# Fitting a helical minibinder to a PadR domain

A protein surface that mixes acidic, basic and aromatic side chains poses a difficult chemical problem. Polar groups give up water when a partner covers them, so a binder must offer replacement interactions while also matching the surface's shape. Here the target is a transcription regulator PadR N-terminal domain-containing protein, and the partner is a two-helix minibinder of 63 residues.

Target sequence: MKHTGRHTGAFLLLFLTEGDSYGGRLLQKCEEELPLNPIDSAILYRTLKTLEKEGAVESYLDTSNQDKPMKMYKITTVGKRKLEDFQIDIEEKIKNLSFFLNKYKKWRESNHD

Starting binder: QSEEELKERILEIMDELMNEFRKLLKKYFKKSGLGSEDSYEFIDYVMNAMFNAYDKVEEALSQ

A model of the two together, with the target as the first chain:
């Protein structure tokens, strides 16, 4: 079941509100903080490209360490609006999923375990 | 269409290779005792270069 690919952008934008970051660190945050992490390297880098094309993030080279220039990402005003749209969409989906779980629980209780 | 199915399959293979390559990089850096923040930054640098190459392949497949 592929249940999280369409919300990858939401999580990446959310993490970027905590500060500018690079792809590898964002992937590490996904691995460490998401209870059920569906995001792998291919999904993450492709999603960052899409977000950049949409104007939701900007990339820049951090040259503070000249030996290891890093491609950093920063959330934009467009990205913050997209994050608000994601929040609304997620709440609507939670309403339907909560309805399912509540109805399932009532079915289980009527079958008297 | 068969051509569209082939393009999708190629991109899926490339996604799998990209994920396996990152795992291999992490494995070898850990095995070499290079588990510092610097090794993760180098891995990220390499992965961005790999994705740029794969992105060019995706563009070529769209033409």

All structures and outcomes below are computed, with effects judged at the predicted interface rather than measured. Each step mutates the best design so far, called the template, and is compared with it. Mutations always refer to the binder. The starting design cannot be placed reliably on the target.

## The faces of the two helices

Step 1 combines D15F and N19F, and the computed result is weaker binding. Two polar residues on helix 1 become large and hydrophobic. Neither design docks reliably, so no particular contact can be blamed.

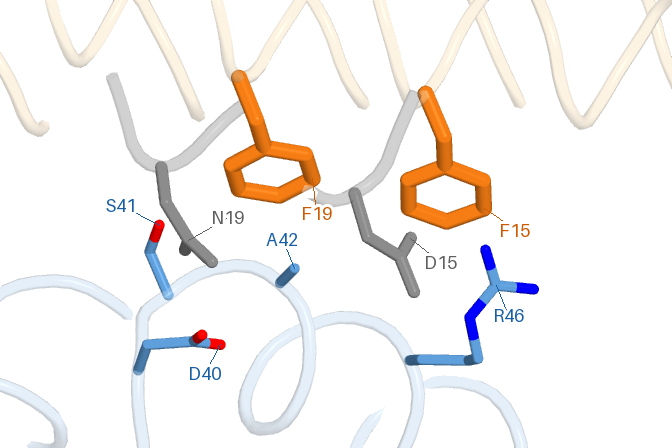
D15F and N19F near target D40, S41, A42 and R46, with old side chains in gray, new ones in orange and target residues in blue. These views use one predicted model apiece and draw its polar contacts as dashes; the text counts only contacts that most of the models share.

Step 2 makes N19T, whose predicted affinity is lower than the template's. Threonine keeps a hydrogen-bonding group, but it is shorter and branches near the backbone, which helices tend to disfavor. The binder's position remains uncertain.

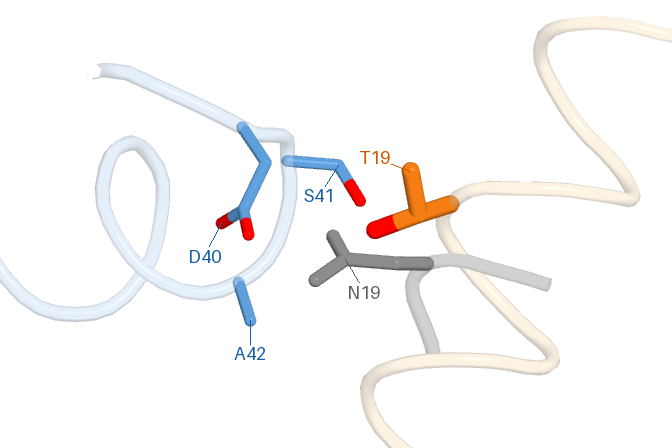
N19T near target D40, S41 and A42.

Step 3 pairs N19T with Y45V, a combination that is about inconsequential for predicted binding. Shrinking the binder's tyrosine on helix 2 may offset the cost of N19T, but without a settled pose that is only a guess.

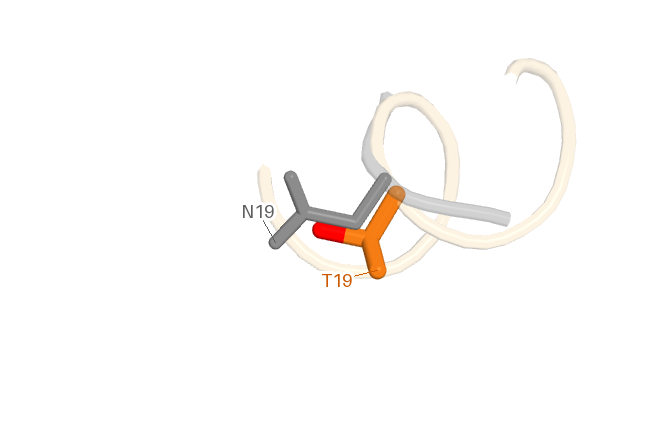
N19T with the old binder laid onto the new pose, where no target residue is close enough to draw.

If the binder is given N19R, as in step 4, it is predicted to bind worse. A long, positively charged side chain replaces a compact amide, and there are still no dependable contacts to explain the loss.

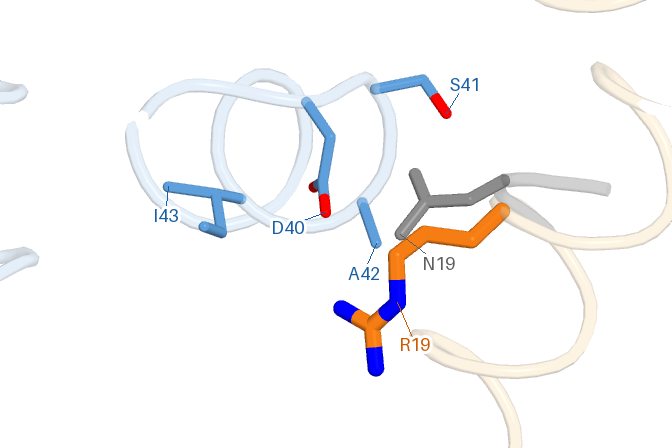
N19R near target D40, S41, A42 and I43.

In step 5, the D44I and F51K variant is impaired in predicted binding. Helix 2 trades an acid for a hydrocarbon and an aromatic ring for a positive charge. The placement stays unresolved, and the two effects cannot be separated.

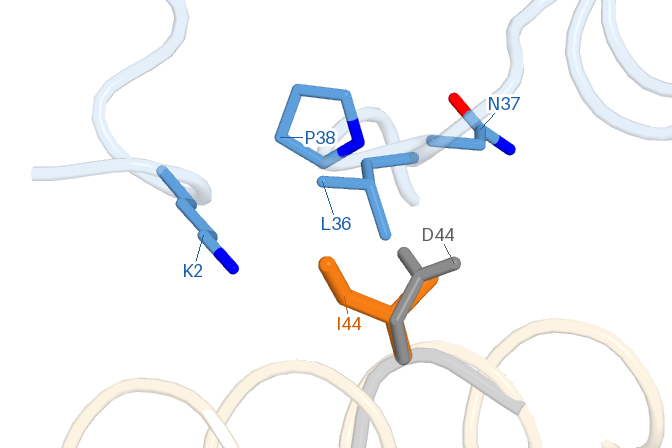
D44I with the old binder laid onto the new pose, shown with target K2, L36, N37 and P38.

Step 6 introduces F51W, for which the computed binding is weaker. The larger ring offers more nonpolar surface but produces no well-defined complex.

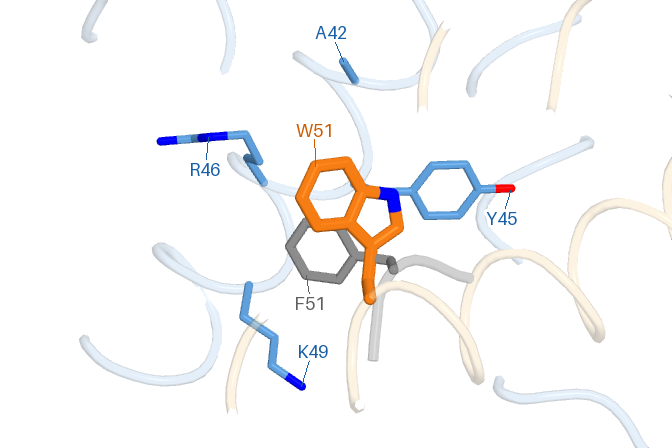
F51W near target A42, Y45, R46 and K49.

Step 7 makes F51D, and its predicted affinity is similar to the template's. Replacing a ring with an acid is chemically drastic, but a tie between two designs that both fail to dock reliably says little about what the position needs.

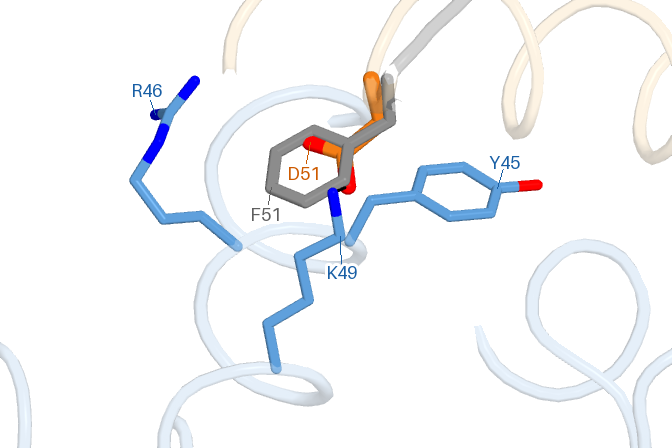
F51D near target Y45, R46 and K49.

In step 8, N19Y is harmful to modelled binding, again with no trustworthy pose. Threonine, arginine and tyrosine have each done worse than asparagine as single mutations here. The starting design remains the template.

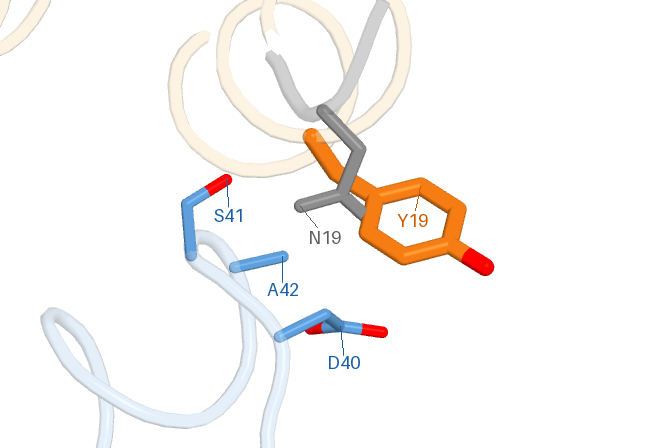
N19Y near target D40, S41 and A42.

## Nonpolar side chains and their neighbors

Given M47L in step 9, the binder is predicted to bind far better. A defined complex now appears, with the leucine on helix 2 resting against the ring of target Y45. Both side chains are hydrophobic, but leucine is branched and less flexible than methionine, so it may present a better-shaped surface to the ring or steady the binder's own helices. M47L enters the template.

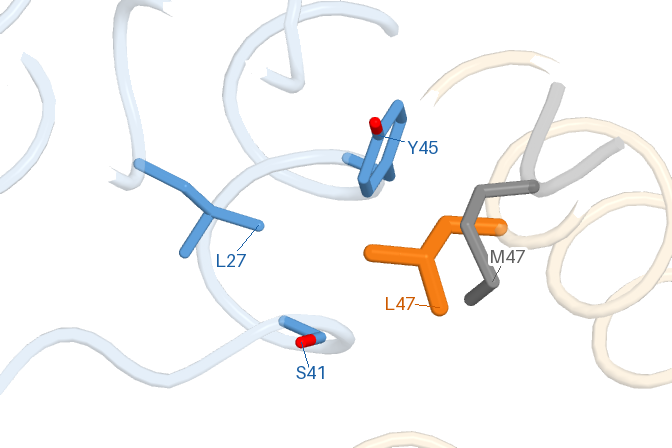
M47L near target L27, S41 and Y45.

In step 10, the L11E variant is severely impaired in predicted binding, and the defined pose disappears. Binder L11, on helix 1, makes no persistent contact with the target, so a lost contact at that position cannot be the explanation. The leucine may instead support the binder's fold, a role that a charged side chain fills poorly.

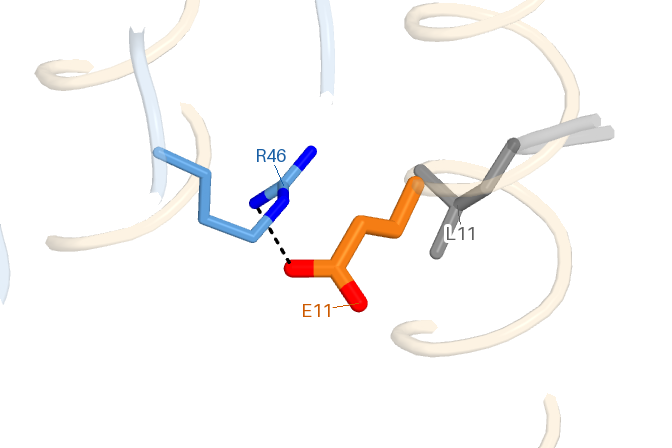
L11E near target R46.

Step 11 makes N48T, with computed binding essentially unaltered. Binder N48 lies against target Y45, whereas the shorter threonine only grazes it. Binder Y45 also loses its contact with target K68. These contacts appear to matter little here, and the template keeps N48.

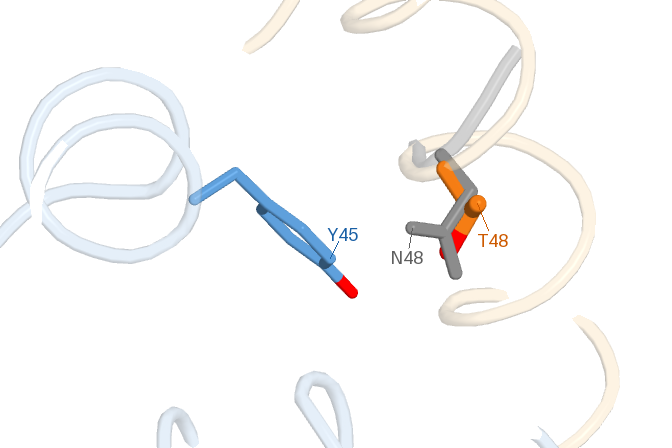
N48T beside target Y45.

## The polar rim

Step 12 combines K26R and E37V, and predicted affinity is lower. On helix 1, arginine keeps the lysine's salt bridge to target E31 but drops its hydrogen bond to target Q28. On helix 2, valine cannot replace the glutamate's hydrogen bond to target Y22 or its salt bridge to target R25.

Other contacts shift too. Binder N19 and Y40 gain hydrogen bonds to the target's A42 backbone and E31, respectively, while binder M18, Y40 and Y45 each give up some packing. The lost polar pairs are a plausible cause of the decline, but neither mutation is isolated.

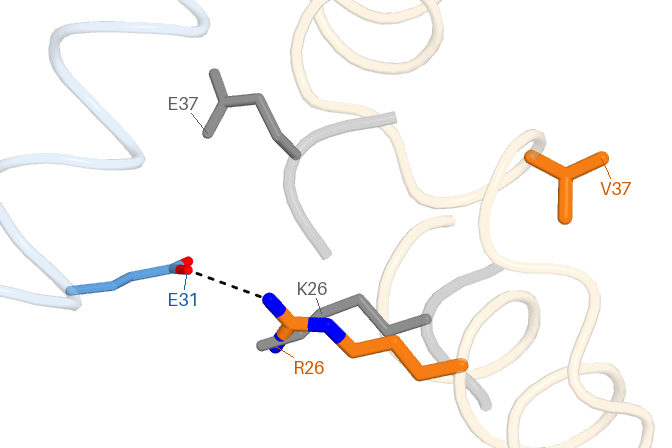
K26R and E37V with the old binder laid onto the new pose, shown with target E31.

In step 13, E37P with F51D is very harmful to predicted binding, and the binder no longer docks reliably. Proline removes the same glutamate interactions and can distort a helix. Aspartate removes a ring that lay across target Y45, R46 and K49. F51D was neutral in step 7, but that template had no defined interface to lose, so either mutation could be responsible.

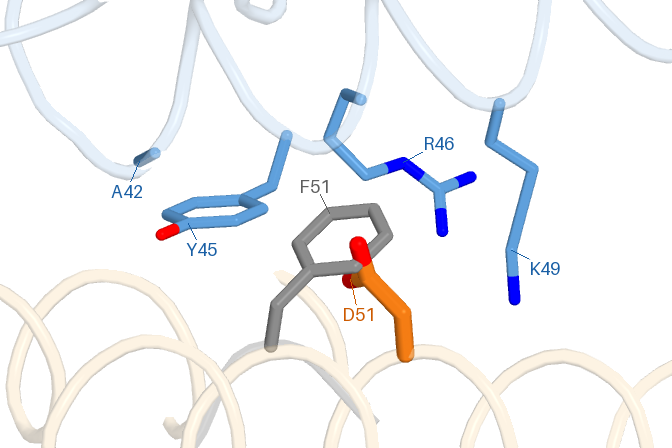
F51D near target A42, Y45, R46 and K49.

If the binder carries R22Y, as in step 14, it is expected to bind better. The arginine on helix 1 touched target L27, hydrogen-bonded to Q28 and formed a salt bridge with E31. The tyrosine lies against target L27, E31 and S41 and hydrogen-bonds to E31. Its broad ring and polar tip seem to suit this mixed patch well enough to outweigh the lost charge pair.

Nearby, binder M18 reaches target Y45, binder N19 bonds to the backbone of target A42, and binder Y40 moves from target Y22 to G24. Contacts from binder K26 to target Q28 and from binder Y45 to target K68 are lost. R22Y joins the template.

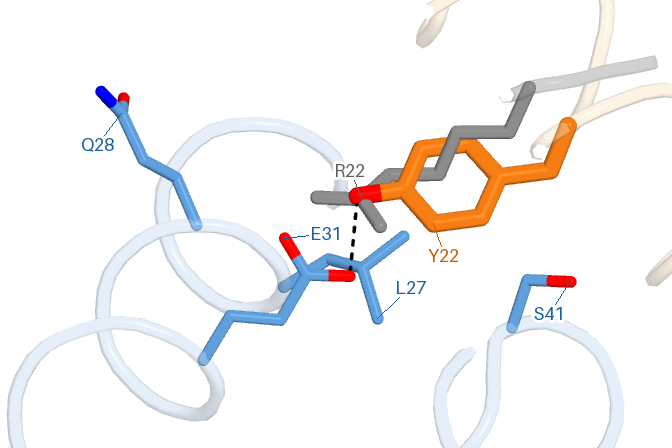
R22Y near target L27, Q28, E31 and S41.

In step 15, the Y22T and E37I variant is impaired in modelled binding. Threonine touches and hydrogen-bonds to target S41 but no longer reaches L27 or E31. Isoleucine gives up the glutamate's now marginal contacts with target Y22 and R25. Among other shifts, binder D38 exchanges its salt bridge to target K68 for a hydrogen bond to target Y22. The result fits a need for reach at binder position 22, although E37I may share the blame.

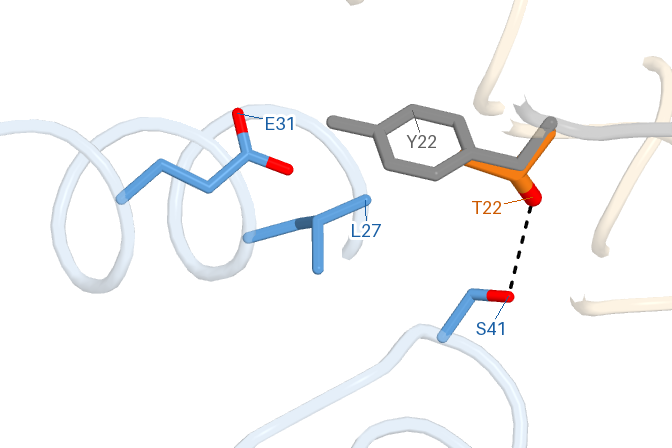
Y22T near target L27, E31 and S41.

Step 16 makes K26E, and the computed binding is much weaker. The lysine's salt bridge with target E31 gives way to two negative charges close together. Because this is the only mutation, replacing attraction with repulsion is the natural explanation.

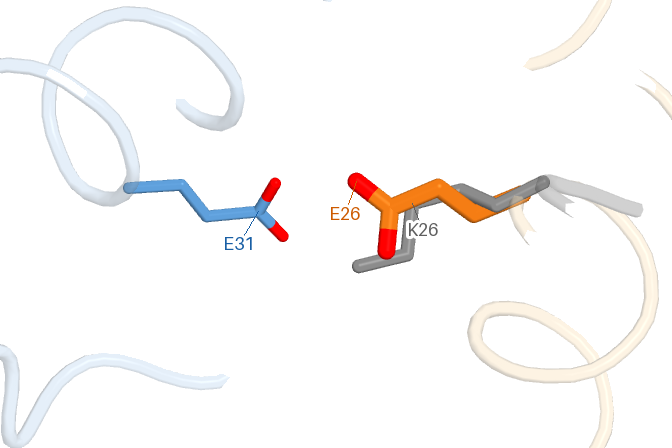
K26E beside target E31.

Step 17 combines S36K and D38E at the start of helix 2, and predicted affinity is higher. The serine hydrogen-bonded to target Q28, whereas the longer lysine lies along Q28 and reaches target E32 to form a salt bridge. Glutamate at position 38 preserves the aspartate's salt bridge to target K68. The new charge pair is an appealing explanation, but the individual contributions are unknown. Both mutations pass into the template.

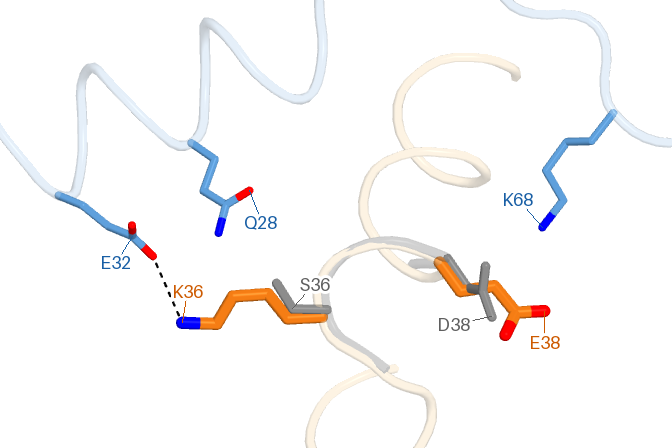
S36K and D38E near target Q28, E32 and K68.

In step 18, F51A with N52D is beneficial for predicted binding. Alanine only brushes target Y45 and K49, giving up most of the phenylalanine's coverage. Binder N52 had no lasting target contact, but the aspartate forms a salt bridge with target K49. Binder Y54 also comes to rest against target R46, while binder M18 leaves target S41. Removing the ring may let this part of helix 2 settle against the basic patch, though neither mutation can be credited alone. Both are kept.

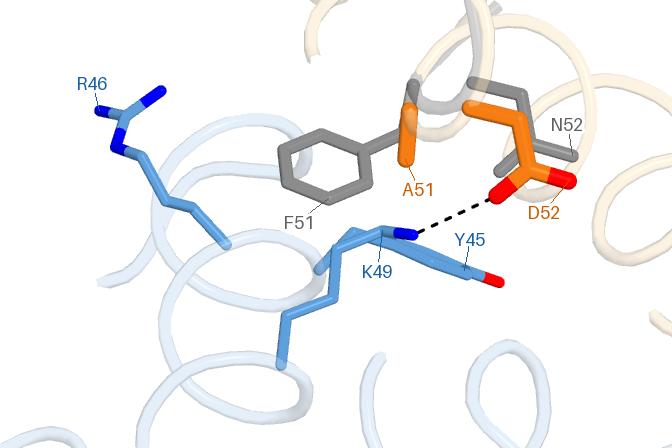
F51A and N52D near target Y45, R46 and K49.

## The assembled interface

The best design carries R22Y, S36K, D38E, M47L, F51A and N52D. It has a confidently modelled interface and is predicted to bind far better than the starting design.

Final binder: QSEEELKERILEIMDELMNEFYKLLKKYFKKSGLGKEESYEFIDYVLNAMADAYDKVEEALSQ

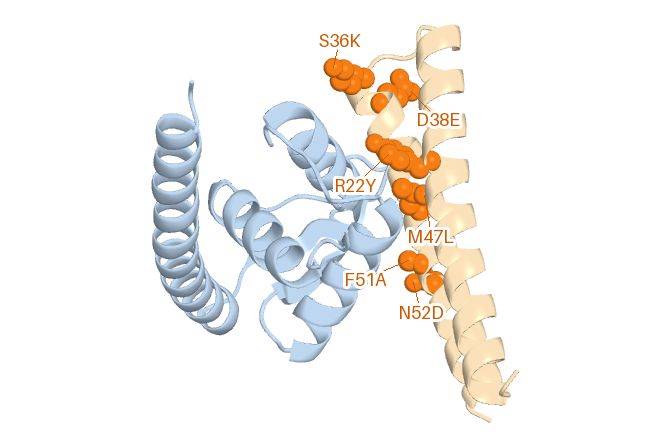
The whole final complex, with the target in pale blue, the binder in pale orange and side chains that differ from the start as orange spheres.

The predictions favor nonpolar contact with target Y45, supplied by binder L47 and M18, and a tyrosine at binder position 22 that spans target L27, E31 and S41. M47L and R22Y are the improvements shown by single mutations.

Compact polar side chains meet the target's backbone. Binder N19 hydrogen-bonds along target D40, S41 and A42, and binder D44 bonds to the backbone of target G23 and G24 as well as to target Y45. These contacts may explain why the earlier replacements did not help, although those were tested without a reliable pose. Binder tyrosines add further coverage, with Y40 against target G24 and Q28, Y45 against target K68 to M70, and Y54 against target R46.

Around the rim, the models favor complementary charges. Binder K26 and K36 face target E31 and E32. Acidic binder residues meet the target's bases: D15 pairs with R46, E37 with R25, E38 and E41 with K68, and D52 and D55 with K49. With an acid at binder position 52, alanine is enough at 51.

The predictions argue most clearly against an acid at binder position 26 or in place of L11. On the less direct evidence of paired mutations, they also discourage shortening binder Y22 or replacing binder E37 with a hydrophobic residue or proline.